# Fitting a nanobody to a peptidase S74 domain-containing protein

A surface that mixes acidic side chains with exposed aromatic rings asks two things of a binder: hydrogen-bond partners for the carboxylates, and close nonpolar cover for the rings. That was the problem at this site on a peptidase S74 domain-containing protein from Enterococcus rivorum. None of these binders was made or assayed, and all structures and binding effects are computed predictions.

Target sequence: MNIEYGIFDAKGFTKHPTIGFDKEYIALEDLLNVDHLSITLDDILRDIKLVEDKHSLIQKIGSERSLAEITENQVTIYDLFEDMVDEEDVYPLVILSLEQFKTIVLNWKQKREELIKLIDND

Starting nanobody: QVQLVESGGGSVQAGGSLRLSCAASGQTSNILNYGWFRQAPGKEREGVAALTYSGRTTYYADSVKGRFTVSLDNAKNTVYLQMNSLKPEDTALYYCAAGRGLPYRLPIEEAYKYWGQGTQVTVSA

Predicted complex (target, then binder):
């Protein structure tokens, strides 16, 4: 898994931090670019903690198209639009350990805060 | 396999309003996102507004926020751009675009596979 951090800079639009992944992880990329979503990275971390602390067996959180199912054994991220698109356009299933998913989200949260500071100082 | 046809362009005075329409036909199940772009003479084409097919996520260029509104009628497969408080700098050829790009990329052309031929908007001082 290769992770690329960046700044989305489209002429005439407000800049924002981005996270990119290899093609097989596009559902994870869709989930974690939160600047355009109703969820935040803190919402995801809260759900992880509920599962880690055994207050919940499963938590579900997602974008419009990608849904994460968070359990102590694994996190699965899948395409809610599987039945709406051609098979070649379906997002591949993403399977991570809970620890891997938590590490990705924490590292992205820290990096996102750093990139916001760079955007504000530009 | 998707065709986009823009309409509603024309000439108006500064401060006026226009409503652009873009009718999508063909295999419209292939569309998850719509965008509006514009190209003024001697300039590069730039993003104006975009939305997801659910209408829950919208984008506006800073220069049009508060003046332009993008909306979608899924029953008619038609996207609209309501342009209020028009300025001479809004003069451009306006293009409709449709595609499947990730939502965070909707301000850029790479998010879109299908493009209309454009409709002219001219705003006089």
């Amino acid at each position: 898994m290769n992770i690329e951090y960046g700044i989305f800079d489209a002429k005439g639009f407000t800049k924002h931090p981005t996270i990119g992944f290899d093609k097989e992880y596009i559902a994870l990329e869709d989930l974690l670019n939160v600047d355009h979503l109703s969820i935040t990275l803190d919402d995801i971390l809260r759900d992880i903690k509920l599962v880690e602390d055994k207050h919940s067996l499963i938590q579900k959180i997602g974008s419009e198209r990608s849904l994460a199912e968070i359990t102590e054994n694994q996190v699965t991220i899948y395409d809610l639009f599987e039945d709406m698109v051609d098979e070649e356009d379906v997002y591949p299933l993403v399977i991570l350990s809970l620890e891997q998913f938590k590490t990705i989200v924490l590292n992205w949260k820290q990096k996102r805060e750093e990139l916001i500071k760079l955007i504000d100082n530009d | 396999q998707v065709q986009l046809v823009e309409s509603g362009g024309g000439s108006v005075q500064a401060g006026g309003s226009l409503r652009l329409s873009c009718a999508a036909s063909g295999q419209t199940s292939n569309i998850l996102n719509y965008g509006w772009f514009r190209q003024a003479p001697g300039k590069e084409r730039e993003g104006v507004a975009a939305l997801t097919y659910s209408g829950r996520t919208t984008y506006y260029a800073d220069s049009v926020k508060g003046r332009f509104t993008v909306s979608l009628d899924n029953a008619k497969n038609t996207v609209y751009l309501q342009m209020n408080s028009l300025k001479p700098e809004d003069t451009a050829l306006y293009y409709c675009a449709a595609g499947r790009g990730l939502p965070y990329r909707l301000p850029i052309e790479e998010a879109y596979k299908y493009w209309g031929q454009g409709t002219q908007v001219t705003v006089s001082a």

Residues are numbered sequentially along each chain, not by an antibody scheme. Each trial changed the incumbent, meaning the best design up to that point.

Trial 1. L32Q put an amide in place of the binder's CDR1 leucine, which lay against target Arg65 and Phe81. The change was predicted to impair binding severely. The variant could not be placed reliably, but a polar group was plausibly a poor substitute for hydrocarbon beside the phenyl ring.

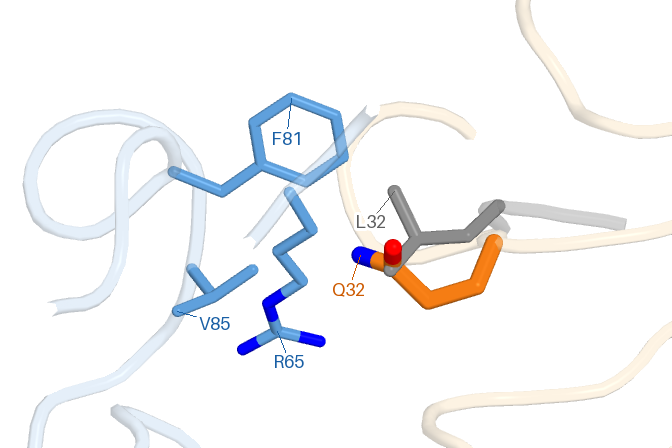
L32Q overlaid on the incumbent's pose, with the old side chain gray, the new one orange, and target Arg65, Phe81 and Val85 blue. In every panel, a dashed line is a polar contact in that particular model; the text follows the consensus of the predictions, so the two can differ.

Trial 2. Y53R+S54R+Y104G changed two binder loops. In CDR2, Tyr53 touched target Phe81 and Met84, and Ser54 hydrogen-bonded to target Glu64. In CDR3, Tyr104 contacted target His16, Thr18, Glu29, Asn33 and His36, with a hydrogen bond to Glu29. Together the changes were predicted to impair binding greatly, and no trustworthy arrangement emerged. Losing two rings may have mattered, though their effects could not be separated.

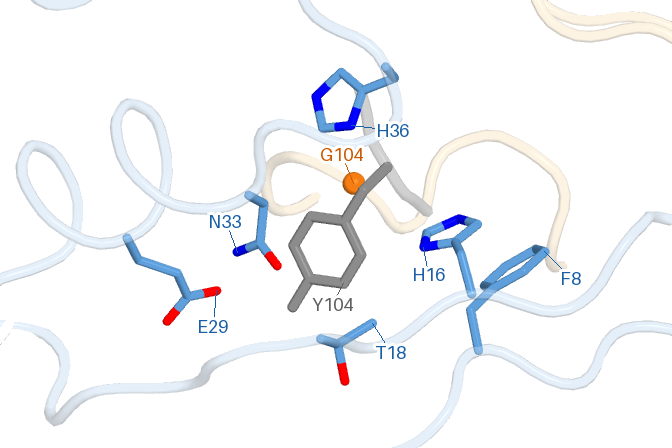
Y104G beside target His16, Thr18, Glu29, Asn33 and His36.

Trial 3. Y104T alone replaced that same tyrosine, the partner of target Glu29 and its neighbors. Predicted binding was sharply impaired. The new contacts were uncertain, but threonine's hydroxyl probably could not make up for the lost reach and surface of the ring.

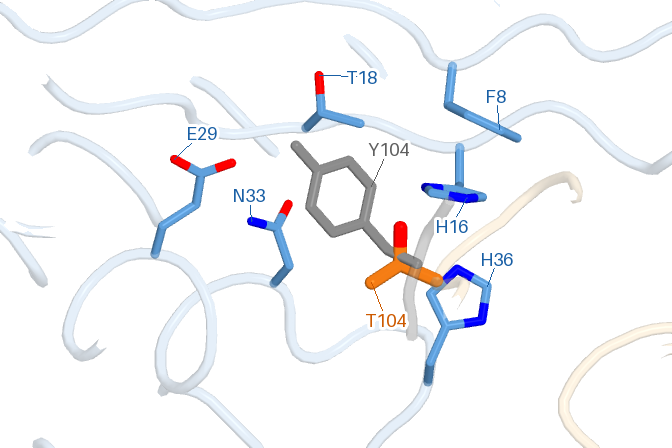
Y104T overlaid on the incumbent's pose, near target His16, Glu29 and Asn33.

Trial 4. S29G+Y53H+T57K altered binder Ser29, which grazed target Met84; Tyr53, which rested on target Phe81 and Met84; and Thr57, which brushed target His36 and Glu64. The set was predicted to impair binding heavily and gave no dependable pose. Histidine may have covered the nonpolar patch less well, but either accompanying change could have contributed.

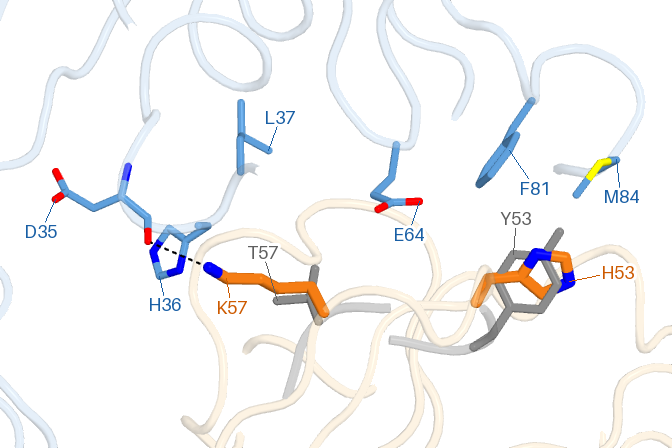
T57K and Y53H with target His36, Glu64, Phe81 and Met84.

Trial 5. Y104A+R105F+P107I rewrote part of CDR3. Besides the widely connected Tyr104, it replaced Arg105, at the edge of target Phe8, and Pro107, which sat against target Phe8 and Phe13. This was predicted to impair binding. The geometry remained unclear; losing the tyrosine ring or proline's restraint on the loop were both possible causes.

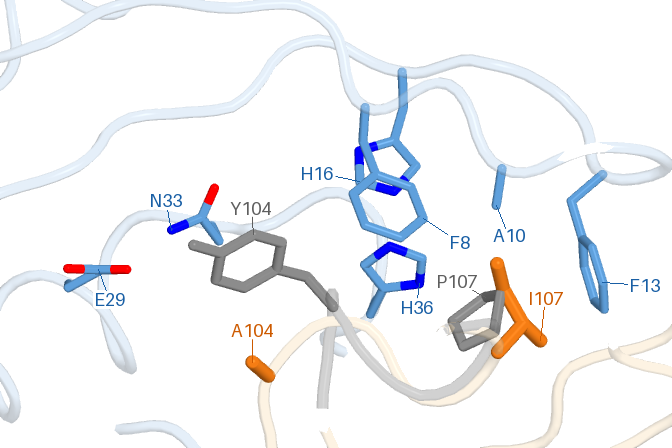
Y104A and P107I overlaid on the incumbent's pose, with target Phe8, Phe13, His16 and Glu29.

Trial 6. L32V+R100L+R105S shortened the binder leucine on target Arg65 and Phe81, removed Arg100's salt bridge to target Asp89, and trimmed Arg105 near target Phe8. A large impairment of binding was predicted. With no reliable model of the complex, the contacts could not show which change was responsible.

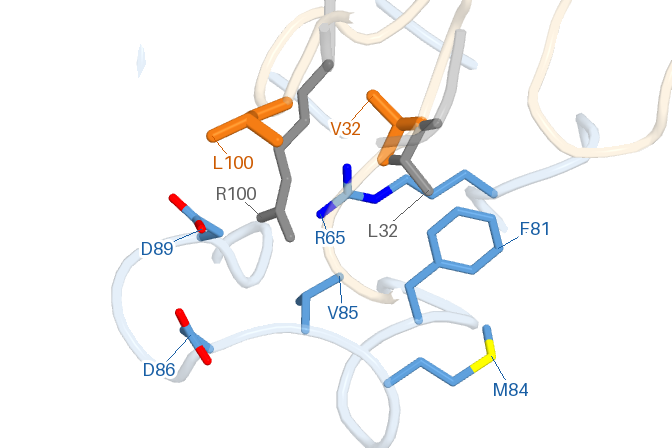
L32V and R100L with target Arg65, Phe81, Val85 and Asp89.

Trial 7. L102F enlarged a CDR3 leucine that nestled against Ile26, Glu29 and Asp30 on a target helix. It was predicted to impair binding strongly, leaving the binder's position unresolved. Since both residues are hydrophobic, the likely difficulty was the size or flat shape of the ring.

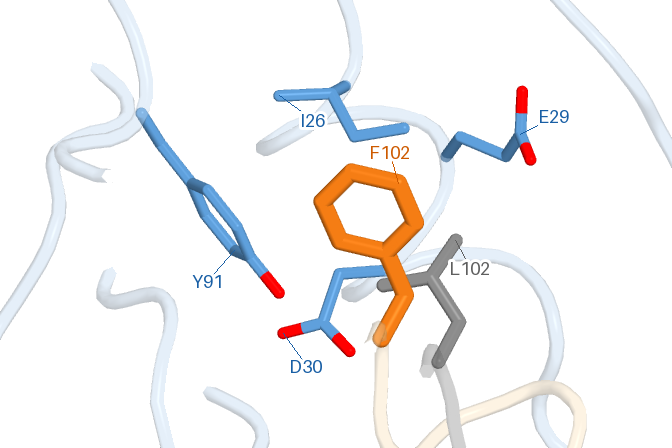
L102F beside target Ile26, Glu29, Asp30 and Tyr91.

Trial 8. Y53W+Y104F+I108V enlarged the binder's ring on target Phe81 and Met84, removed the hydroxyl from the tyrosine bonded to target Glu29, and shortened the isoleucine touching target Phe8. The combination was predicted to impair binding, and it yielded no convincing pose. A lost hydrogen bond was a reasonable suspect, although Y104F was not tried alone.

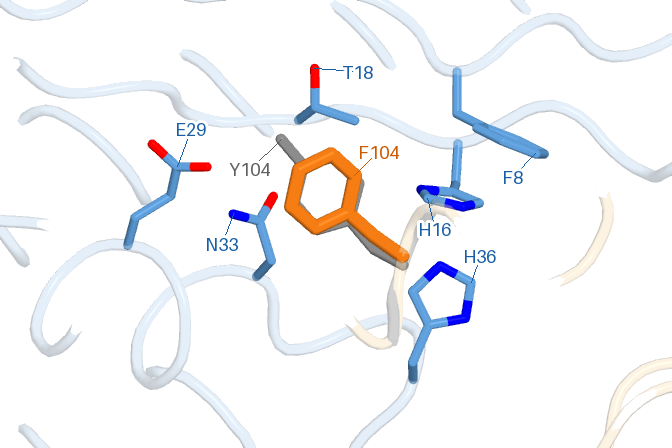
Y104F among target His16, Thr18, Glu29 and Asn33.

Trial 9. N30R+S54N+Y104Q replaced binder Asn30, which only skimmed target Asp86, along with Ser54 and Tyr104, the hydrogen-bond partners of target Glu64 and Glu29. Binding was predicted to be greatly impaired. No contacts could be assigned with confidence. Amides can donate hydrogen bonds, but these may have lacked the geometry of the groups they replaced.

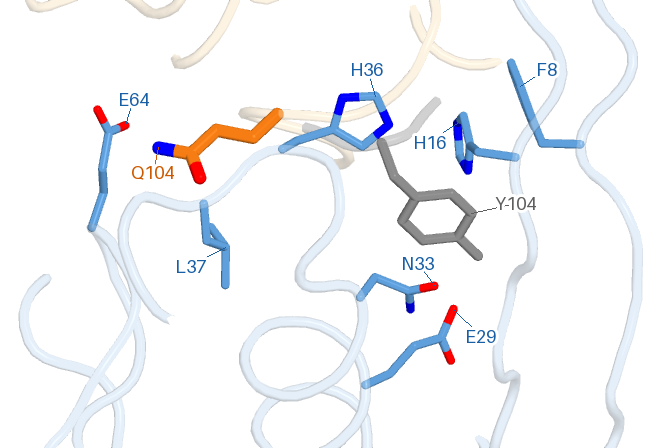
Y104Q overlaid on the incumbent's pose, near target His16, Glu29, Asn33 and His36.

Trial 10. Y104E put a carboxylate where the binder's tyrosine met target His16, Glu29 and the surrounding residues. The change was predicted to impair binding severely. Although the placement was uncertain, repulsion from Glu29 may have added to the cost of losing the ring.

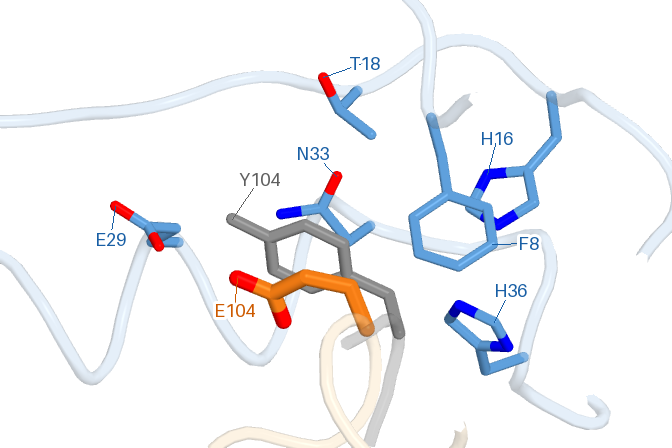
Y104E with target His16, Thr18, Glu29 and His36.

Trial 11. L32N exchanged the binder leucine on target Arg65 and Phe81 for a polar residue of similar shape. Predicted binding was strongly impaired, with no settled pose. Together with L32Q, this suggested that the position needed nonpolar character as well as suitable size. The starting design remained the incumbent.

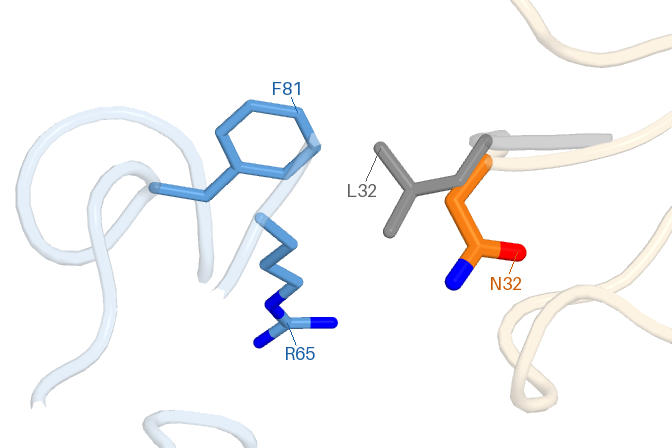
L32N overlaid on the incumbent's pose, beside target Arg65 and Phe81.

Trial 12. Y34R replaced a CDR1 tyrosine that made no consistent contact with the target. It was predicted to improve binding greatly, and the variant became the incumbent. Arg34 had no lasting target contact either, so direct interactions did not explain the gain. Added positive charge might have suited the acidic surface, or the change might have repositioned nearby binder loops.

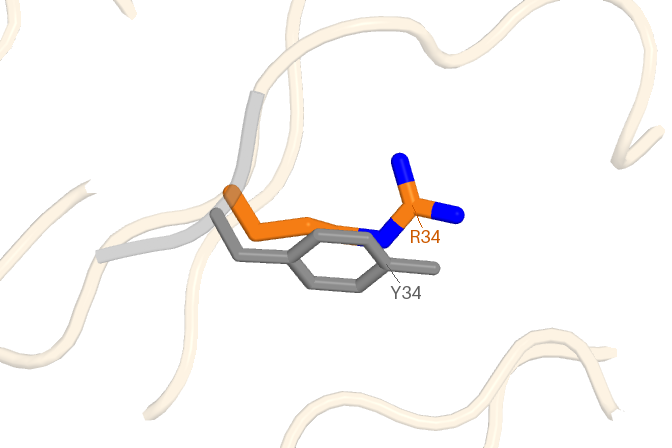
Y34R, with no target residue close enough to be drawn.

Trial 13. S29V+L102H+Y104R, made with Arg34 in place, changed the binder serine grazing target Met84, the leucine on target Ile26, Glu29 and Asp30, and Tyr104, whose contacts now included target Phe8. These changes were predicted to impair binding sharply and were discarded. The binding mode was unresolved, but disturbing two well-packed CDR3 residues probably outweighed any benefit from extra positive charge.

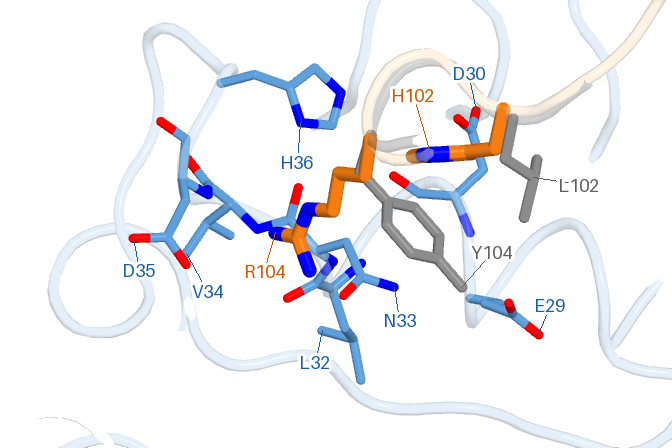
Y104R and L102H overlaid on the incumbent's pose, with target Glu29, Asp30, Asn33 and His36.

Trial 14. R100H swapped the binder arginine that leaned on target Asp89 and formed a salt bridge with it for a shorter, mostly neutral residue. This was predicted to improve binding and was carried forward. His100 still touched Asp89 and made a hydrogen bond to it. The salt bridge was apparently dispensable, perhaps because a more compact side chain fitted the space more easily.

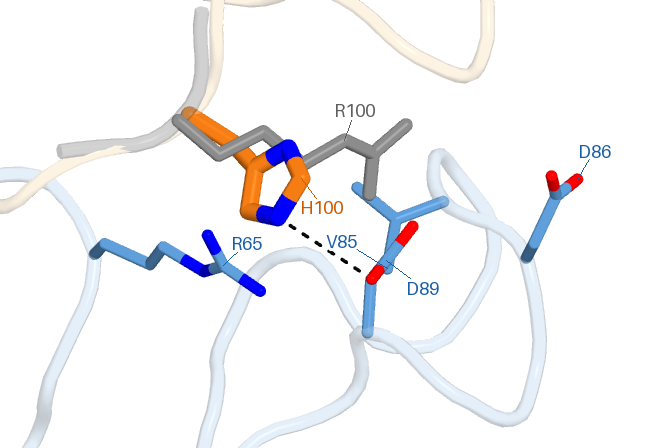
R100H near target Arg65, Val85, Asp86 and Asp89.

Trial 15. T52S+H100L+I108A changed binder Thr52, hydrogen-bonded to target Glu64; His100, bonded to target Asp89; and Ile108, which now touched target Phe8 and Ala10. The trio was predicted to improve binding, giving a new incumbent. Ser52 kept the Glu64 bond, Leu100 lay against Asp89 without a hydrogen bond, and Ala108 retained only Phe8. Elsewhere, binder Tyr59 gained contact with target Phe13, while Tyr104 lost Phe8. Smaller side chains may have let the loops resettle, though no single change could be credited. Leu100 had also appeared in trial 6, so that loss probably reflected its companion changes or the different background.

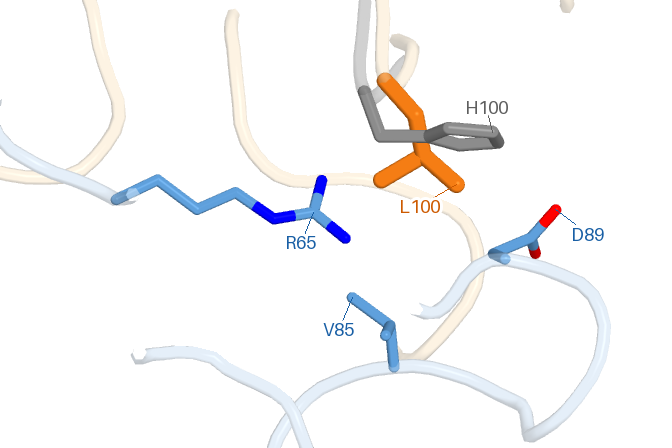
H100L with target Arg65, Val85 and Asp89.

The best design overall carried Y34R+T52S+R100L+I108A. It was predicted to bind far better than the start, and its interface was modelled with confidence.

Final nanobody: QVQLVESGGGSVQAGGSLRLSCAASGQTSNILNRGWFRQAPGKEREGVAALSYSGRTTYYADSVKGRFTVSLDNAKNTVYLQMNSLKPEDTALYYCAAGLGLPYRLPAEEAYKYWGQGTQVTVSA

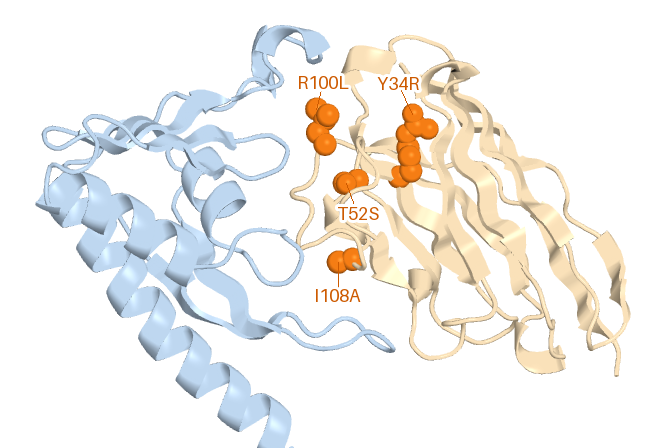
The whole final complex, with the target pale blue, the binder pale orange, and side chains that differ from the start as orange spheres.

For this target, the predictions favored an interface carried by binder Leu32, Leu102 and Tyr104. Position 32 suited a leucine against target Phe81, and position 102 a leucine on the helix bearing target Ile26. Position 104 suited tyrosine, with its broad ring and hydrogen bond to target Glu29; every variant lacking it fared worse. Around these, the best model kept binder Tyr53 on target Phe81 and Met84, small hydroxyl residues at 52 and 54 for target Glu64, and Tyr59, Pro107 and Ala108 on the patch formed by target Phe8 and Phe13, though none of these was varied alone.

The predictions also favored arginine at binder position 34, outside the direct contacts, and accepted histidine or leucine at 100, with no need for a salt bridge. They argued against amides at 32, a phenyl ring at 102, and trading the tyrosine at 104 for a short or acidic side chain.